The target is a histidine phosphatase family protein from Rhodospirillales.

Target sequence: MIPPIPFHFVRHGETDWNKTGRMQGRRDIALNATGEAQAEKLRPHIGGHGFRTIAASPLSRARRTAEILNRDLKLPLHLFDELQEFDVGPYEGSEARDWFLDWRLGQPVAGVESFADFATRIRSAMQQVLALPGPVLVVAHGGVVWALEHLMGLPVETDLANTTLAHFRPTPDTAPRWRIDVLETRA

Starting nanobody, numbered sequentially along the chain: QVQLQESGGGLVQAGGSLRLSCAVSGSILSLSNMDWYRQAPGKQRELVASLFFLGFTDYADSVKGRFTITRDNAKNTVYLQMNSLKPEDTAVYYCHALRGSLRGLGGAEEYWGQGTQVTVSS

Backbone model:
């Protein structure tokens, strides 16, 4: 499963499609000016965690967020194709989200990457990411948090805001065996 | 409406095997994460095994390789196969379900069984 190694996670900064509520999936929509400013505001708060490696989705919104956060730290930055957002298929650019609820419960949606397949590739990616020198900062997408929650046996419920820092830590002596702490971010 | 009923506990000698069953009333098993927990006298309740509704499994280190969680959706039942039992496995075993009820609509639904005693004698 997910190796019991703590890590931090940042959802990429805002894009124009975030601002208008349009689903992006695998479409490579860049950060907007707000998204770049969000990453710049977070940047001075990243250094206190002792990160040794950054792992990111290759989609430009995540990669650029990671590059901004890494500007002064100059850590190794590794891109993982399998950290990309779930493929929303025919819903790219759409605002229609009424299927999200059923989809997160594992029900198929035509043309959309299944939650099971998405979680499977996120698990594979995290096994590689957590083999890197840690502590690791992961920069990726909102759907990746849902996959992580499922893989950790947590309720699939966190809607992480853009450029918000979260701390994922194993709690091997308790139930559930993982905890997510959403940390302060600058709006 | 949802109830969890454990069965299959009892006394067994060290090195023996036992299979616990958790009968789930209601038609939610295929959409729930299912867990087995245990609590020994004077200890905190601990997670033993998980079966996530997408099919992934996870185990406590103390039982890995000895215990196997499975489910039968047609029978609405989850099983814990416990092999190579040790006196340290003596505990009350609880079935637990976490249903993702969606989350823009409210919190997760959590259910516990009443427990079944497993005693491993040496």
């Amino acid at each position: 499963m997910i190796p019991p190694i703590p890590f931090h996670f940042v959802r990429h900064g805002e894009t124009d499609w975030n601002k208008t509520g349009r689903m992006q999936g695998r479409r490579d929509i860049a950060l907007n000016a707000t998204g770049e400013a969000q990453a710049e505001k977070l940047r001075p708060h990243i250094g206190g965690h002792g990160f040794r490696t950054i792992a990111a989705s290759p989609l430009s919104r995540a990669r650029r967020t990671a590059e901004i956060l890494n500007r002064d730290l100059k850590l190794p930055l590794h891109l993982f194709d399998e950290l990309q957002e779930f493929d929303v298929g025919p819903y790219e650019g759409s605002e229609a989200r009424d299927w999200f609820l059923d989809w997160r419960l594992g029900q198929p949606v035509a043309g959309v990457e299944s939650f099971a397949d998405f979680a499977t590739r996120i698990r594979s990616a995290m096994q590689q990411v957590l083999a890197l020198p840690g502590p690791v900062l992961v920069v990726a997408h909102g759907g990746v948090v849902w996959a992580l929650e499922h893989l950790m046996g947590l309720p699939v419920e966190t809607d992480l805001a853009n450029t918000t820092l979260a701390h994922f830590r194993p709690t091997p002596d308790t139930a559930p065996r993982w905890r997510i702490d959403v940390l302060e971010t600058r709006a | 409406q949802v109830q969890l009923q454990e069965s299959g506990g009892g006394l067994v000698q060290a090195g023996g095997s036992l299979r616990l069953s958790c009968a789930v009333s209601g038609s939610i098993l295929s959409l729930s994460n299912m867990d087995w927990y245990r609590q020994a006298p004077g200890k905190q309740r601990e997670l033993v095994a998980s079966l996530f509704f997408l099919g992934f499994t996870d185990y406590a280190d103390s039982v890995k390789g000895r215990f196997t969680i499975t489910r039968d959706n047609a029978k609405n039942t989850v099983y814990l196969q416990m092999n190579s039992l040790k006196p340290e496995d003596t505990a009350v075993y609880y079935c637990h379900a976490l249903r993702g009820s969606l989350r823009g609509l409210g919190g997760a639904e959590e259910y516990w069984g009443q427990g079944t005693q497993v005693t491993v004698s040496s």

All structures here are computed, so every effect on binding is a prediction, not a measurement.

## Positions 100 and 104

Should tyrosine in place of Gly100 and threonine in place of Gly104, both in the binder's CDR3, go into affinity maturation? The starting design has no reliable pose from which to read their contacts.

Prediction: Yes, they seem to boost binding greatly, and this variant becomes the parent sequence.

Tyr100 rests against the target's Leu154 and Pro155, while Thr104 finds no lasting partner. The ring plausibly anchors the loop, though this variant cannot separate the two mutations.

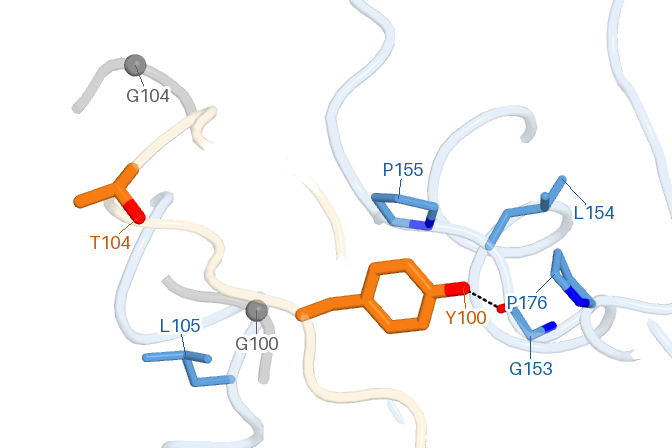
Tyr100 and Thr104 replace glycines, with target Gly153, Leu154 and Pro155 drawn (old side chains gray, new orange, target blue). Only one of the repeated predictions is pictured each time, with dashes for its possible hydrogen bonds; a bond that most other predictions lack is treated as absent in the text.

## Position 54

Would you expect arginine in place of Leu54 to destabilise the complex? This CDR2 leucine lies against target Phe115 and His150, and its backbone hydrogen-bonds to His150.

Prediction: Yes, the complex is likely much less stable, so the parent stays.

No dependable pose emerges. A long, charged side chain probably suits this largely nonpolar patch poorly.

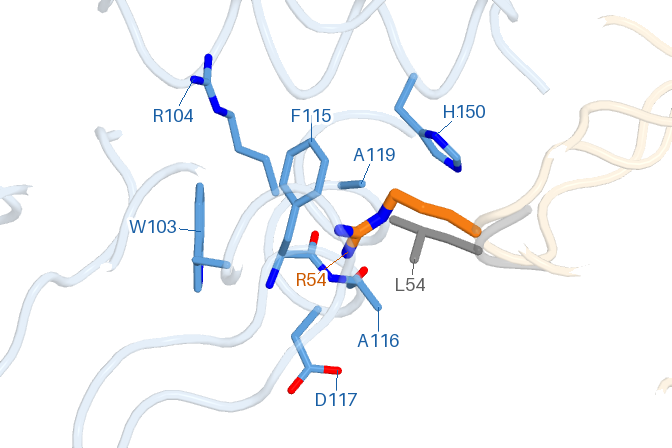
Arginine in place of Leu54, laid onto the parent's pose, with target Phe115 and His150.

## Position 56

How does alanine in place of Phe56 compare with the parent sequence? This CDR2 ring contacts target Ala119, Thr120, Arg123, His150 and Leu151.

Prediction: It probably underperforms by far, and Phe56 is kept.

The binder can no longer be placed reliably. A methyl group presumably cannot fill the space the ring occupies between these helical residues.

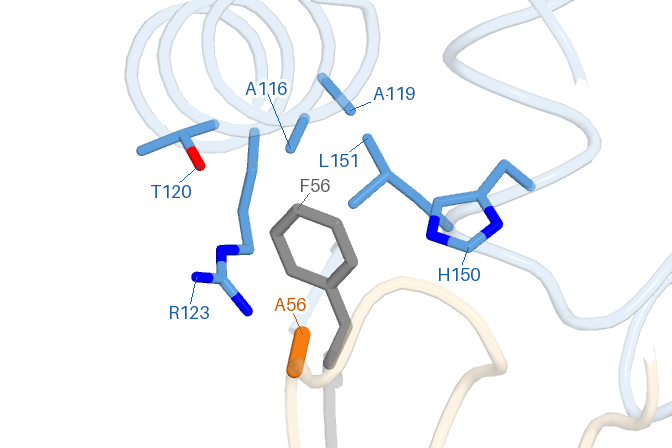
Alanine in place of Phe56, with target Ala119, Thr120, Arg123, His150 and Leu151.

## Positions 53 and 58

Should aspartate in place of Phe53 and serine in place of Asp58 go forward? In CDR2, Phe53 touches target Leu105 and His150, while Asp58 touches target Met1 and forms a salt bridge with Arg177.

Prediction: No, together they seem to undermine binding severely.

The pose becomes uncertain. One mutation puts a charge at a hydrophobic contact and the other removes a charge pair, so either could be responsible.

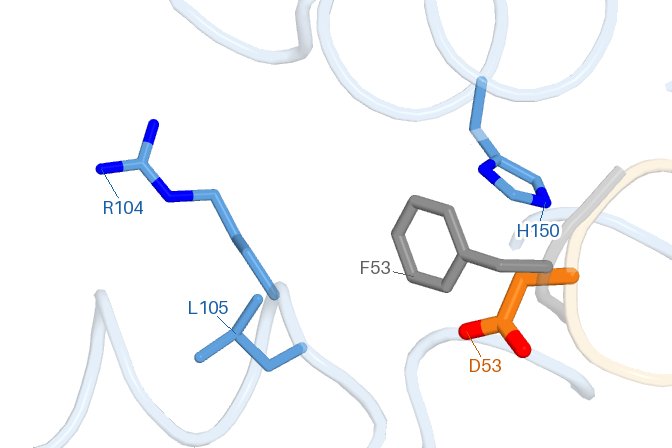
Aspartate in place of Phe53, laid onto the parent's pose, with target Arg104, Leu105 and His150.

## Positions 52 and 102

Would you expect leucine in place of Phe52 and asparagine in place of Leu102 to destabilise the complex? Phe52, in CDR2, covers target His150 through Gly153, and Leu102, in CDR3, meets target Leu105.

Prediction: No, stability likely stays about the same, and the parent is retained.

Leu52 keeps only His150 and Leu151, and Asn102 just grazes the target. The binder's Leu54 loses its backbone hydrogen bond but reaches target Ala116, while binder Leu98 and Ala108 meet target Pro155. Gains and losses may cancel.

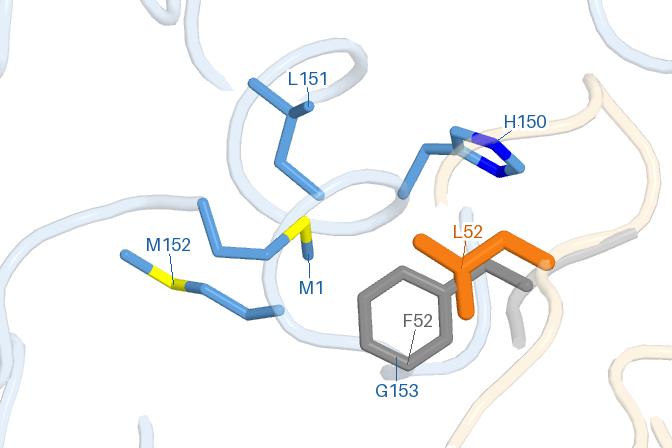
Leucine in place of Phe52, with target His150, Leu151, Met152 and Gly153.

## Position 53

How does glutamine in place of Phe53, the ring against target Leu105 and His150, compare with the parent?

Prediction: It probably falls far short and is set aside.

No convincing pose is found. Since even an uncharged polar residue fares badly here, the site appears to need a hydrophobic surface.

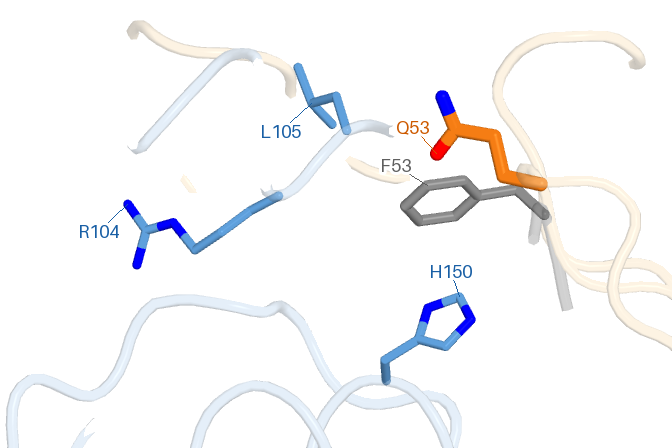
Glutamine in place of Phe53, with target Arg104, Leu105 and His150.

## Positions 52 and 54

Should tyrosine in place of Phe52 and tryptophan in place of Leu54 go into affinity maturation? The parent's residues both touch target His150, with Phe52 extending to Gly153 and Leu54 to Phe115.

Prediction: No, they seem to weaken binding drastically.

The model settles on no trustworthy arrangement. Both mutations add bulk, so crowding around His150 is plausible, though neither can be singled out.

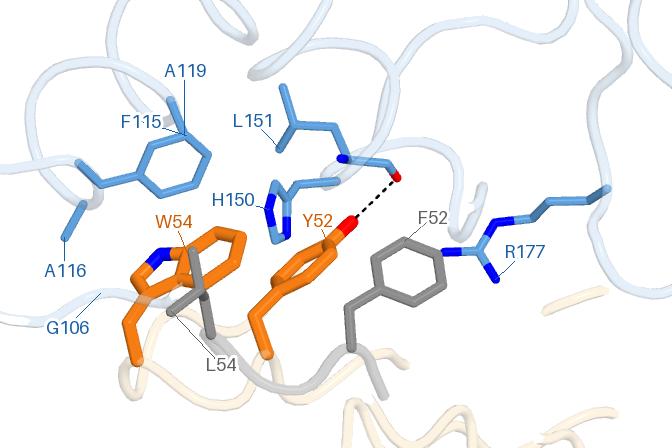
Tryptophan in place of Leu54 and tyrosine in place of Phe52, with target Phe115, His150 and Leu151.

## Position 58

Would you expect tryptophan in place of Asp58 to destabilise the complex? The aspartate sits by target Met1 and pairs with Arg177.

Prediction: Yes, likely by a large margin, so Asp58 stays.

The binder loses its defined pose. Tryptophan adds bulk and, like the earlier serine, cannot form the salt bridge, which suggests that the charge matters.

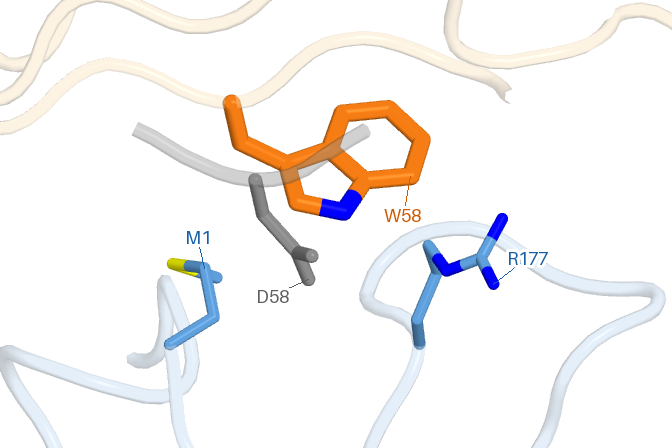
Tryptophan in place of Asp58, with target Met1 and Arg177.

## Position 105

How does alanine in place of the binder's Leu105 compare with the parent? This CDR3 leucine only brushes target Glu157.

Prediction: It probably outperforms the parent, and takes its place.

Ala105 has no consistent contact. Elsewhere, the binder's framework Leu47 gains a backbone-to-backbone hydrogen bond with target Asp173 and touches Thr174, and binder Phe52 reaches target Met1. Trimming an idle side chain may let the binder seat better, but the link is indirect.

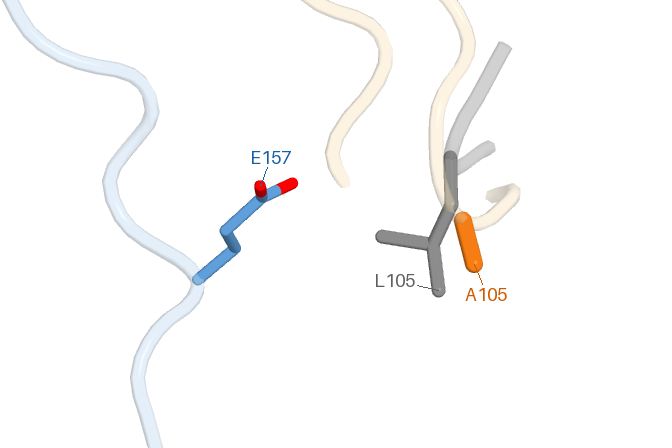
Alanine in place of binder Leu105, with target Glu157.

## Position 100

Should phenylalanine in place of Tyr100 go forward? The tyrosine lies on target Leu154 and Pro155 and hydrogen-bonds to the backbone of Gly153.

Prediction: No, it seems to undermine binding.

Phe100 preserves the ring contacts but not the hydrogen bond. The binder's Asn33 also loses its bond to Gly153, and binder Phe52 leaves target Met152. The hydroxyl, the only chemical difference, appears to help hold this region together.

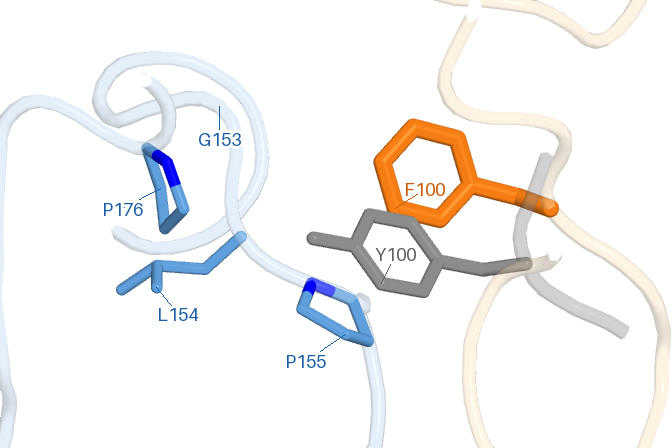
Phenylalanine in place of Tyr100, with target Gly153, Leu154 and Pro155.

## Positions 102 and 104

Would you expect tyrosine in place of Leu102 and glycine in place of Thr104 to destabilise the complex? In the current parent, Leu102 contacts target Leu101, Arg104, Leu105 and Val156, while Thr104 has no regular partner.

Prediction: No, the complex is likely stabilised, and both mutations carry forward.

Tyr102 gives up Arg104, adds Pro155 and hydrogen-bonds to the backbone of Val156. Gly104 stays out of steady contact. A ring with a polar tip plausibly suits nonpolar side chains beside exposed backbone, although glycine's flexibility could also contribute.

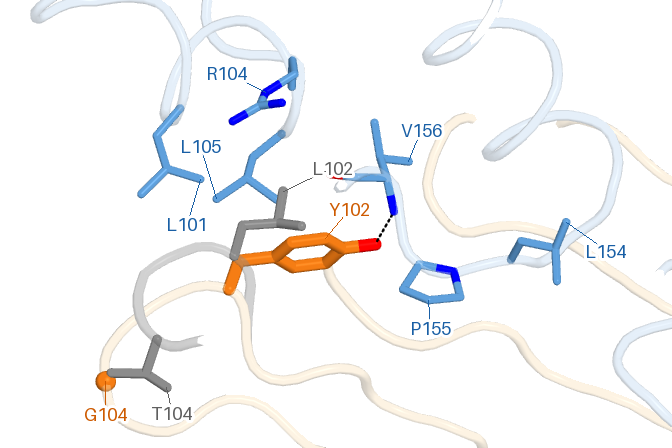
Tyrosine in place of Leu102 and glycine in place of Thr104, with target Leu101, Leu105, Pro155 and Val156.

## Position 52

How does threonine in place of Phe52 compare with the parent? The ring now touches target Met1, Leu151, Met152 and Gly153.

Prediction: It probably outperforms the parent, and becomes the new one.

Thr52 trades those contacts for packing and a hydrogen bond with target His150. A compact polar partner for the histidine may be worth more than broad coverage. The earlier paired mutations are consistent with limited room here: the leucine variant holds level, while the tyrosine variant drops.

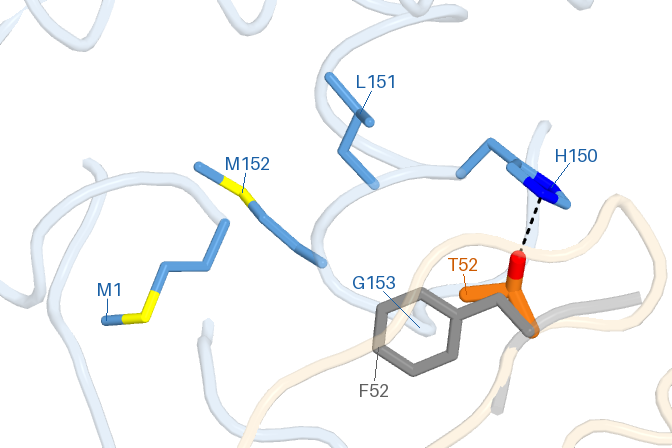
Threonine in place of Phe52, with target Met1 and His150 through Gly153.

## Position 100

Should arginine in place of Tyr100 go into affinity maturation? Tyr100 still bonds to the backbone of target Gly153 and leans on Leu154 and Pro155.

Prediction: No, it seems to undermine binding badly.

The pose shifts. Arg100 touches target Glu157 and bonds to the backbone of Val156, but sits near the like charge of target Arg104. The binder's Tyr37 loses its hydrogen bond to target Ala175, and binder Leu47 leaves Asp173 and Thr174. Repulsion and the missing tyrosine anchor probably outweigh the new contacts.

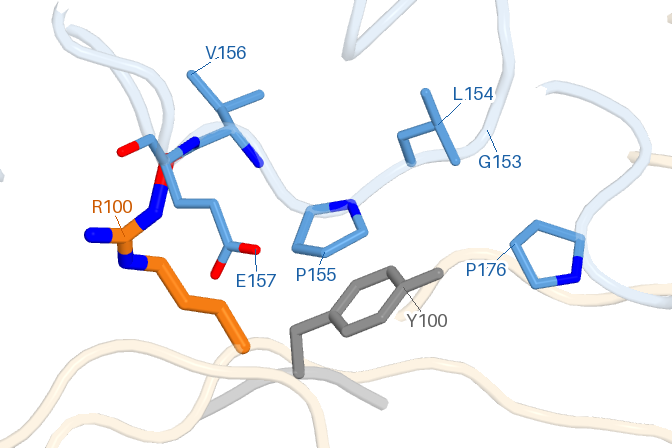
Arginine in place of Tyr100, with target Gly153 through Glu157.

## Position 35

Would you expect phenylalanine in place of Asp35 to destabilise the complex? This CDR1 aspartate makes only glancing contact with target Ala175.

Prediction: Yes, the complex is likely strongly destabilised, so Asp35 remains.

Phe35 merely skims target Gly153. Some contacts form elsewhere, but binder Leu47 comes away from target Thr174 and Ala175, and Asp58 loses its packing against Arg177. The bulky ring may disturb how its neighbours sit.

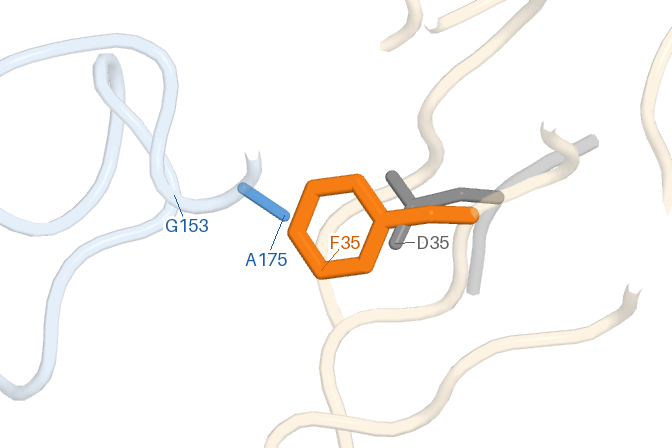
Phenylalanine in place of Asp35, with target Gly153 and Ala175.

## Position 57

How does arginine in place of Thr57 compare with the parent? This CDR2 threonine hardly reaches target Met1.

Prediction: It probably matches the parent, which is kept.

Arg57 is just as marginal, so the position likely contributes little to the interface.

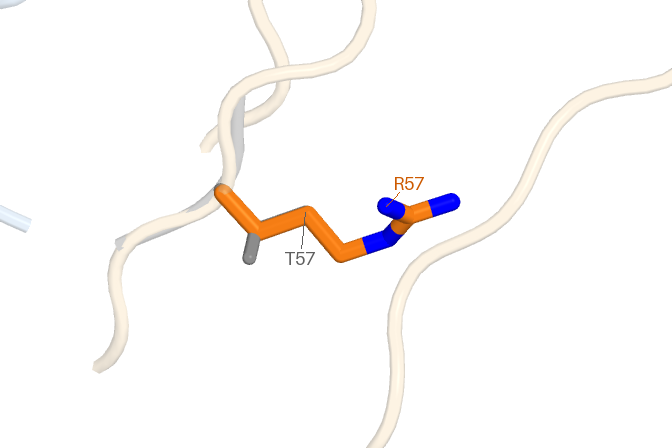
Arginine in place of Thr57, with no target residue close enough to draw.

## What the target wants

The best design is the Thr52 variant, which also carries Tyr100, Tyr102 and Ala105, with position 104 back to glycine. It has a confidently modelled interface and is predicted to bind far better than the start.

Final sequence: QVQLQESGGGLVQAGGSLRLSCAVSGSILSLSNMDWYRQAPGKQRELVASLTFLGFTDYADSVKGRFTITRDNAKNTVYLQMNSLKPEDTAVYYCHALRYSYRGAGGAEEYWGQGTQVTVSS

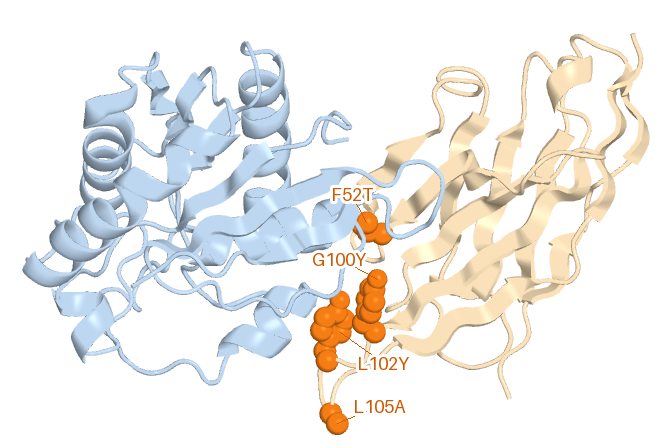
The final complex, target pale blue and binder pale orange, with side chains that differ from the start as orange spheres.

In CDR2, the predictions favor hydrophobic Phe53, Leu54 and Phe56 around the target's His150, a small hydrogen-bonding Thr52 beside it, and acidic Asp58 facing target Arg177.

In CDR3, they favor Tyr100, with its ring on target Leu154 and Pro155 and its hydroxyl available to the Gly153 backbone. Tyr102 lies against target Leu105, Pro155 and Val156, though its hydrogen bond does not persist in the final model, and alanine is preferred to leucine at binder position 105.

Other contacts appear in the model but go untested by mutation: binder Asn33 bonds to target Gly153, Arg103 pairs with target Asp102, and framework Tyr37 and Leu47 hold the target loop from Asp173 to Arg177.

The predictions argue against polar or charged replacements at binder positions 53 and 54, shrinking Phe56, and enlarging 52 and 54 together. They also disfavor bulky rings at 35 or 58, and losing the hydroxyl or adding positive charge at 100.